Interviewer: The target is an SGNH hydrolase-type esterase domain-containing protein from Bacteroidales: MKRIFMGLLLSMFVTAAAAQEKKYTDHYYERVAQFEAEAPIGQNDIVFLGNSLTEGGRWSEFFAETQARLQKKGGAIRNRGIIGDTAEGIADRLDEITKGKPKKIFLLCGVNDISHDLTLDQIAARLENLVSRIRSESPKTKLYLQSILPFNESFKRYKNLNGKTWMVAELNVMLKQIADKYKVEFLNIYPLFLEEGTARLNPSITSDGLHLNAEGYEIWKSAIEKYVK

The starting nanobody, numbered sequentially: EVQLVESGGGLVQPGRSLTLSCAASGFTLSNYFMGWYRQAPGKQRELVAAIFSESTYYADSVKGRFTISRDNAKNSIYLQMNSLRPEDTALYYCALLELSGDSSSLGLPKYWGQGTQVTVSS

Folding the sequences together gives this model.
């Protein structure tokens, strides 16, 4: 009788342990593993840090002249975007970046935090934590905090963004305040992506109301190119 | 109209190499998440490799043997398959994936090609 009960308990325990869920997606861990396999980030690197919008940018191509100059010094432009990533997910992988003491970091994130039903205050606190950690852990790194880009609910592609368009502008006001507090340069690129007269992502520069097409990335490239030197 | 046309499948011996091609029309693939999927008999279709911007992704079963690449001038993606094994035998599909706006997945396939058969047999 006791052996039967022990067998059921062990089976339940083993089943529970085997059912342990990952904190993030398979893609998150695949990207982190790729980063770990690359040459470590170093002081001659420029790092682009964020979510799918950052991962989707061909930054070394966009800024080929800067890329060539960095390579002469043993550095490079490094893409540290991960599809679906949040401020928390970035925080959990930040050490690999700040340990390297890179020349510059271009940070853009927040839309996935909005889609995860976080409040303005919760998102701002997470973004402030990222800014604070970068400033503390890599104080000579020039951090560029980019405003969160708009999205367009009319595409009806991302249900978790429904009714949340208003949050982007409000968060960008809070991000400006965070940038001022930590003496970080704020790049307010948000207005460049708007449909004229609205708070919506311009439909001509997106295919799904969130992600940018080639024209959208050209706007982003042009807006920041003088800082990516 | 979005179209994906695979080519390059065939019969090969174990240990040999094969290159698959996927030509896209109706869109510019460099701005999209593209993938190779495969379906062996009696199995579900599974992701083999994907490419987005500067990033590539591989299933564990093909890492180190398969390489995905993109040629923007030809609006095409490729799958270089080295050290082929009998278990790589499958119908291979090119797919355009929609990016997920949350943290849950690489993206969902939206458009598929017709598929190209790869058979690895002695």
């Amino acid at each position: 009788m006791k052996r039967i009960f022990m067998g059921l308990l062990l089976s339940m325990f083993v089943t529970a342990a085997a059912a342990q869920e990952k904190k993030y997606t398979d893609h998150y861990y695949e990207r982190v593993a790729q980063f770990e396999a690359e040459a470590p980030i170093g002081q001659n690197d420029i790092v682009f840090l964020g979510n799918s919008l950052t991962e989707g940018g061909r930054w070394s191509e966009f800024f080929a002249e800067t890329q060539a100059r960095l390579q002469k010094k043993g550095g490079a432009i490094r893409n540290r975007g991960i599809i679906g990533d949040t401020a928390e997910g970035i925080a959990d992988r930040l050490d690999e970046i700040t340990k390297g003491k890179p020349k510059k970091i271009f940070l853009l994130c927040g839309v996935n935090d909005i889609s995860h039903d976080l409040t303005l205050d919760q998102i701002a606190a997470r973004l402030e934590n990222l800014v604070s950690r970068i400033r503390s852990e890599s104080p000579k790194t020039k951090l560029y905090l980019q405003s969160i880009l708009p999205f367009n609910e009319s595409f009806k592609r991302y249900k978790n963004l429904n009714g949340k368009t208003w949050m982007v502008a409000e968060l960008n006001v809070m991000l400006k305040q965070i940038a001022d507090k930590y003496k970080v340069e704020f790049l307010n690129i948000y207005p460049l992506f708007l449909e004229e007269g609205t708070a919506r992502l311009n439909p001509s520069i997106t295919s799904d109301g969130l992600h940018l097409n080639a024209e959208g990335y050209e706007i982003w490239k042009s807006a920041i190119e003088k800082y990516v030197k | 109209e979005v179209q994906l046309v695979e080519s390059g499948g065939g019969l090969v011996q174990p240990g040999r190499s094969l290159t698959l091609s996927c030509a896209a029309s109706g869109f510019t693939l460099s701005n999209y998440f593209m993938g190779w999927y495969r379906q062996a008999p009696g199995k579900q279709r599974e992701l083999v490799a994907a490419i987005f911007s500067e990033s590539t992704y591989y299933a564990d079963s093909v890492k180190g043997r398969f390489t995905i690449s993109r040629d923007n001038a030809k609006n095409s993606i490729y799958l270089q398959m080295n050290s082929l094994r009998p278990e790589d035998t499958a119908l291979y599909y090119c797919a355009l994936l929609e990016l997920s706006g949350d943290s849950s997945s690489l993206g969902l396939p939206k458009y598929w090609g017709q598929g190209t058969q790869v058979t690895v047999s002695s």

Designer: All structures and outcomes here are computed predictions, unconfirmed by experiment.

Interviewer: The first step changes binder phenylalanine 52 to methionine and tyrosine 57 to serine. Phe52 rests on target Glu55, Gly56 and Ile83; Tyr57 hydrogen-bonds to target His27 and Glu55. Does binding survive intact?

Designer: No, predicted binding weakens sharply, and no reliable pose emerges. Losing both CDR2 rings probably removes too much packing. The start remains the current lead.

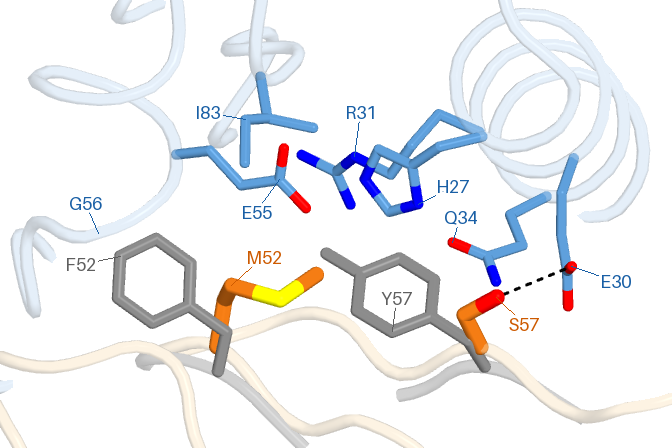
Phenylalanine 52 to methionine and tyrosine 57 to serine near target His27 and Glu55, with old side chains gray, new ones orange and target residues blue. Throughout, dashed lines are the polar contacts of just the one model drawn; a bond that most other predictions lack is treated as absent in the text.

Interviewer: Next come tyrosine 32 to histidine, serine 53 to leucine and glutamate 98 to aspartate. The originals meet target Ser207, the backbone around Gly56, and Arg157, respectively. Improvement or regression?

Designer: A large predicted regression, without a dependable pose. Leucine may crowd the target backbone, or aspartate may be too short to keep glutamate's salt bridge.

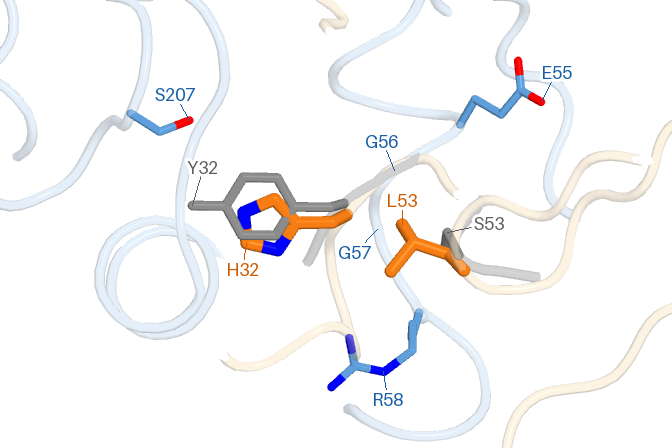
Serine 53 to leucine and tyrosine 32 to histidine, overlaid on the earlier pose near target Gly56 and Ser207.

Interviewer: Evaluate asparagine 31 to tyrosine, serine 53 to glycine and glycine 101 to leucine. Asn31 touches target Ala214, Ser53 hydrogen-bonds to target backbone, and Gly101 grazes target Tyr158.

Designer: Predicted affinity increases, making this the current lead. Tyr31 hydrogen-bonds to target Arg58 and lies against Phe62, Asn213, Ala214 and Tyr217. Leu101 reaches target Tyr158 and Leu210, while Gly53 gives up serine's bonds. Added hydrophobic burial plausibly helps, though no substitution is isolated.

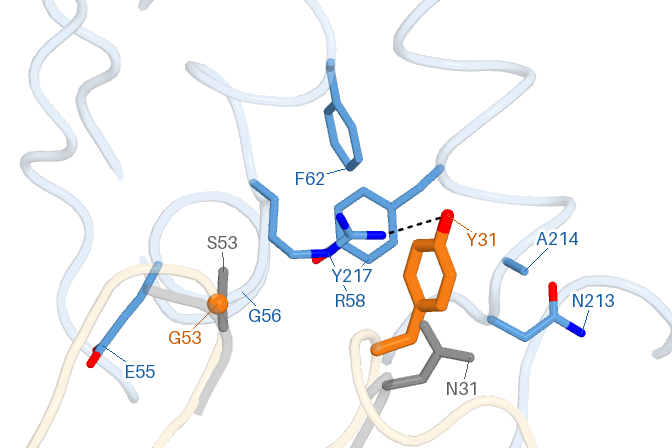
Asparagine 31 to tyrosine and serine 53 to glycine near target Gly56, Arg58 and Tyr217.

Interviewer: Binder Glu98 pairs with target Arg157, and binder Ser103 touches target Thr25. What are glutamate 98 to serine and serine 103 to phenylalanine likely to do?

Designer: Greatly diminish predicted binding, leaving the placement uncertain. The lost charge pair or the added bulk could be responsible.

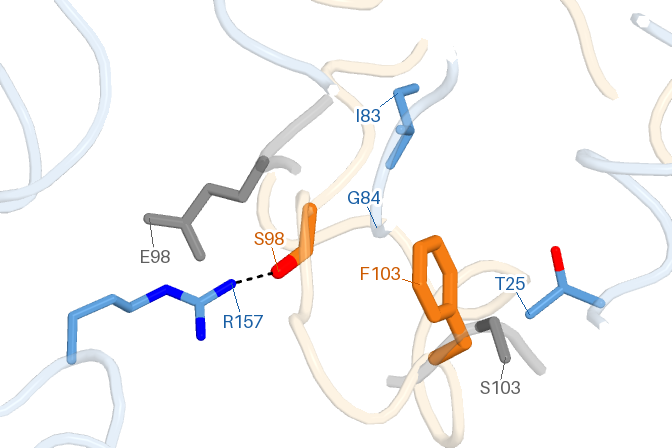
Glutamate 98 to serine and serine 103 to phenylalanine near target Arg157 and Thr25.

Interviewer: Take phenylalanine 33 to tryptophan, tyrosine 57 to histidine and leucine 101 to isoleucine. Their present target partners include Ile83, Glu55 and Leu210, respectively. Is the binder less effective?

Designer: Yes, far less in the prediction, with no trustworthy pose. All three keep their broad chemical class, so shape may matter closely at one or more of these sites.

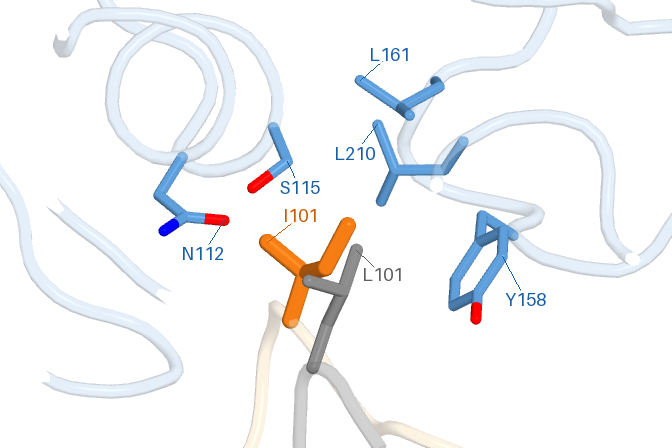
Leucine 101 to isoleucine near target Tyr158 and Leu210.

Interviewer: Should serine 30 to proline, leucine 101 to valine and leucine 106 to valine go into affinity maturation? Ser30 hydrogen-bonds to target Arg58, Leu101 spans target Tyr158 and Leu210, and Leu106 touches target His27.

Designer: No, they seem to undermine modelled binding. Val106 keeps its contact, but Pro30 loses target Arg58 and Val101 loses target Leu210. The missing hydroxyl and shorter reach may both cost something.

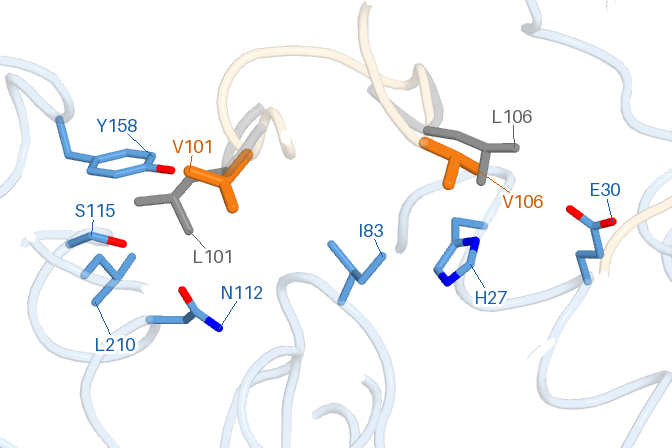
Leucine 101 to valine and leucine 106 to valine near target Tyr158, Leu210 and His27.

Interviewer: Does binding survive tyrosine 32 to asparagine, serine 55 to lysine and serine 103 to asparagine? Binder Tyr32 and Ser103 touch target Ser207 and Thr25, respectively; Ser55 hydrogen-bonds to target Arg31 and Glu55.

Designer: No, it is predicted to weaken severely, and no pose is convincing. One possibility is that lysine brings unwelcome bulk and positive charge beside target Arg31.

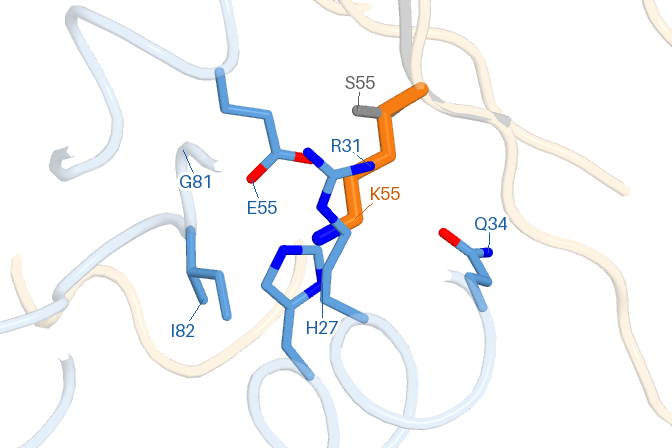
Serine 55 to lysine, overlaid on the earlier pose near target Arg31 and Glu55.

Interviewer: Are leucine 99 to lysine and serine 103 to glycine an improvement or a regression? Leu99 sits against target Ile83 and His211, and Ser103 against target Thr25.

Designer: A predicted regression. Lys99 keeps target His211 but loses Ile83, and Gly103 only skims target Thr25, although Tyr57 gains target Gln34. Charge probably suits the surface around that isoleucine poorly.

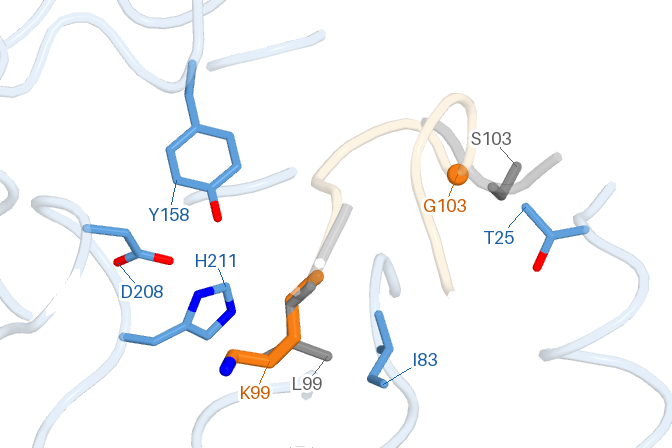
Leucine 99 to lysine and serine 103 to glycine near target Ile83, His211 and Thr25.

Interviewer: Evaluate phenylalanine 52 to leucine and tyrosine 57 to asparagine. Phe52 covers target Glu55, Gly56 and Ile83; Tyr57 contacts target His27, Glu30, Arg31 and Glu55.

Designer: Computed affinity decreases steeply. Leu52 keeps the same partners, and binder Lys63 gains a salt bridge to target Glu30, but Asn57 hardly reaches the target. That suggests tyrosine's lost packing and hydrogen bonds matter, without proving it.

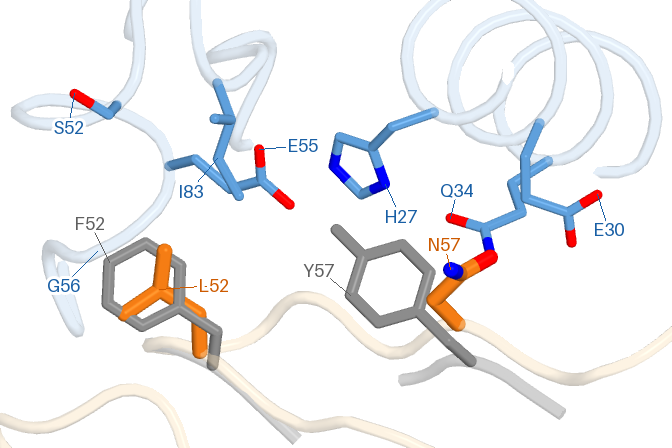
Phenylalanine 52 to leucine and tyrosine 57 to asparagine near target His27, Glu55 and Ile83.

Interviewer: Binder Gly53 brushes the target from Glu55 to Arg58. What is glycine 53 to alanine likely to do?

Designer: Diminish predicted binding. Ala53 presses against target Gly56, so the added contact brings no benefit. Perhaps the approach is too tight for a methyl group, or the loop needs glycine's flexibility.

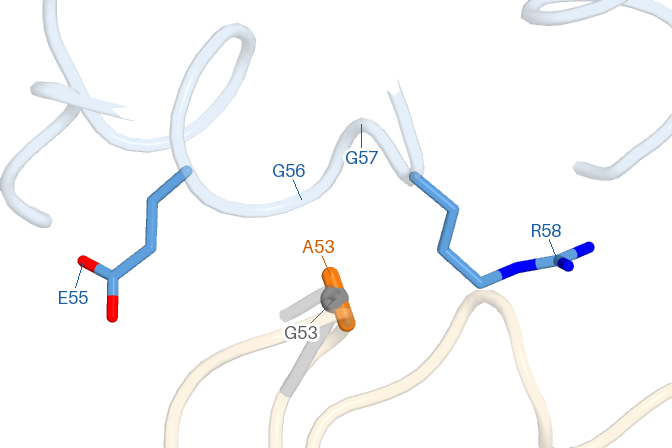
Glycine 53 to alanine near target Gly56 and Gly57.

Interviewer: Binder Phe33 leans on target Ile83. Does phenylalanine 33 to leucine make the binder less effective?

Designer: No, it is predicted to be more effective, and becomes the current lead. Leu33 has no persistent target contact. Binder Lys63 pairs with target Glu30, while Tyr57 gains target Gln34 but loses its hydrogen bond to target His27. These shifts don't clearly explain the gain.

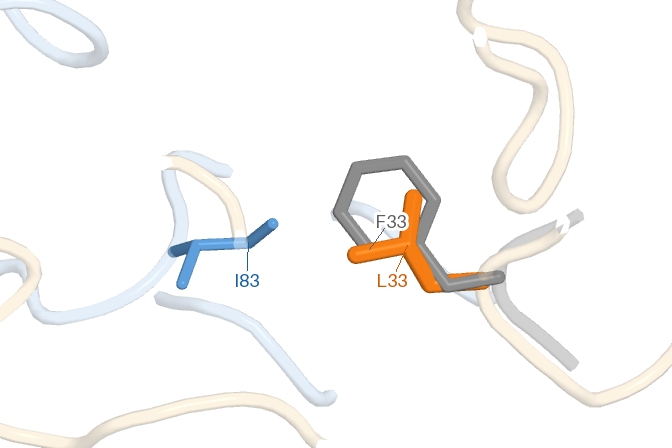
Phenylalanine 33 to leucine near target Ile83.

Interviewer: Do tyrosine 31 to aspartate and serine 55 to phenylalanine belong in affinity maturation? Tyr31 occupies the patch around target Phe62 and Tyr217; Ser55 bonds to target Arg31 and Glu55.

Designer: No, modelled binding suffers badly, with no settled pose. Aspartate probably cannot replace the ring's packing, and phenylalanine cannot make serine's hydrogen bonds.

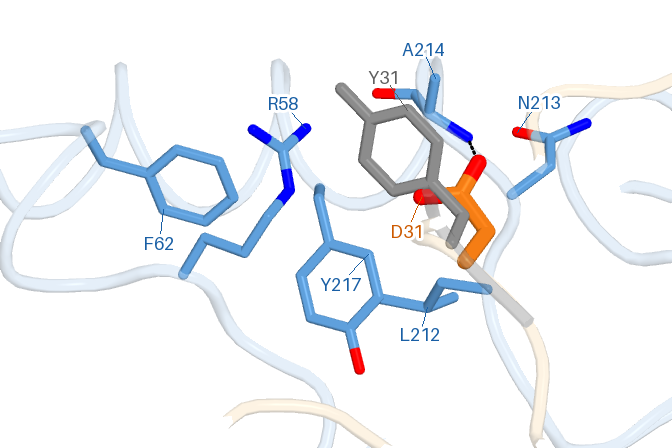
Tyrosine 31 to aspartate near target Arg58, Phe62 and Tyr217.

Interviewer: Does binding survive leucine 99 to isoleucine and serine 100 to proline? Leu99 touches target Ile83 and His211, and its backbone bonds to target Tyr158. Ser100 scarcely meets target Ile83.

Designer: Yes, and it is predicted to improve, so this becomes the current lead. Ile99 keeps those contacts, and Pro100 settles against target Ile83. Proline may also stiffen CDR3, but either substitution could contribute.

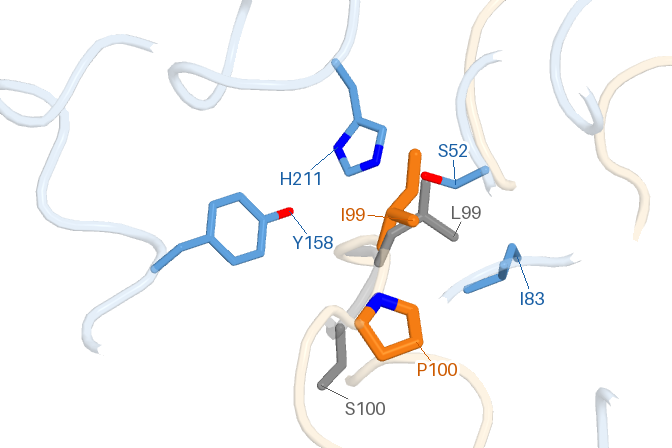
Leucine 99 to isoleucine and serine 100 to proline near target Ile83, Tyr158 and His211.

Interviewer: This step combines glycine 53 to alanine with proline 109 to threonine. Gly53 skims the stretch around target Gly56; binder Pro109 has no steady target partner. Improvement or regression?

Designer: A large predicted regression. Ala53 again meets target Gly56, while binder Phe52 loses target Ser52, and binder Glu54 loses target Arg58 and its bond to the target's Ser60 backbone. Alanine may displace CDR2, and losing proline may loosen CDR3.

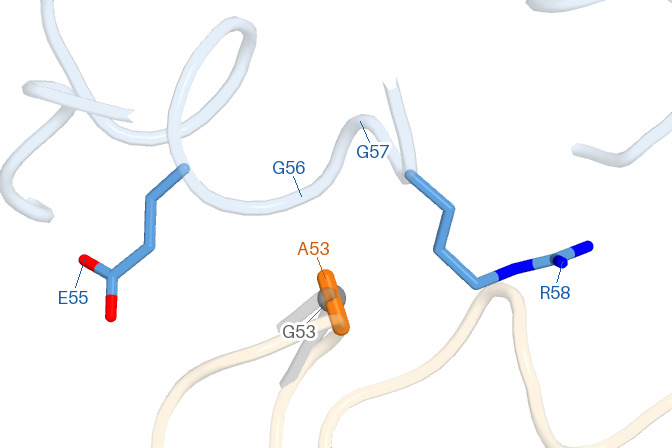
Glycine 53 to alanine near target Gly56 and Arg58.

Interviewer: Evaluate phenylalanine 52 to serine. The ring now contacts target Ser52, Glu55, Gly56 and Ile83.

Designer: Predicted affinity drops sharply, and no credible pose remains. This substitution stands alone, so the ring's packing appears central.

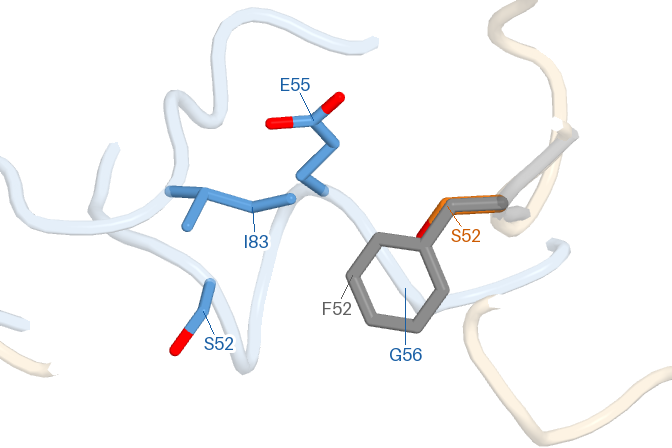
Phenylalanine 52 to serine near target Ser52, Glu55, Gly56 and Ile83.

Interviewer: Which design ranks highest overall?

Designer: The one carrying Tyr31, Leu33, Gly53, Ile99, Pro100 and Leu101, predicted to bind far better than the start: EVQLVESGGGLVQPGRSLTLSCAASGFTLSYYLMGWYRQAPGKQRELVAAIFGESTYYADSVKGRFTISRDNAKNSIYLQMNSLRPEDTALYYCALLEIPLDSSSLGLPKYWGQGTQVTVSS

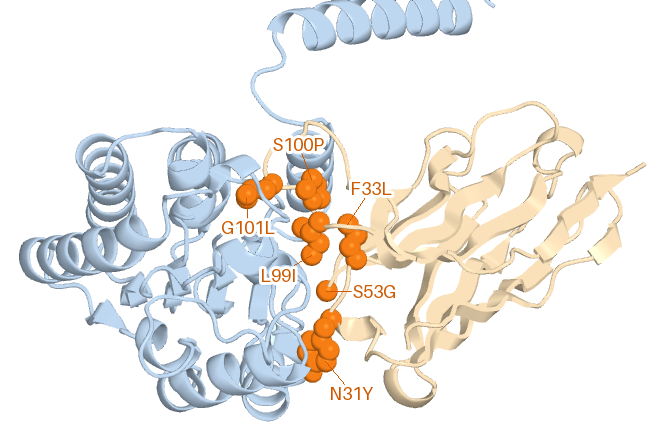
The whole complex, with the target pale blue, the binder pale orange and side chains that differ from the start as orange spheres.

Interviewer: What does this target want from a binder?

Designer: The predictions favor three aromatic anchors: Tyr31 by target Phe62 and Tyr217, Phe52 over target Gly56 and Ile83, and Tyr57 by target His27 and Glu55. In CDR3, they favor nonpolar Ile99 and Pro100 against target Ile83, with Leu101 long enough to reach target Leu210. Polar support comes from binder Ser30, Ser55 and Glu98, which meet target Arg58, Glu55 and Arg157, respectively.

Single substitutions support leucine over phenylalanine at binder position 33, phenylalanine over serine at 52, and glycine over alanine at 53. The other preferences rest on combined changes and are less certain, but they argue against shrinking the anchors, placing charge at 31 or 99, adding bulk at 55, or shortening the glutamate at 98.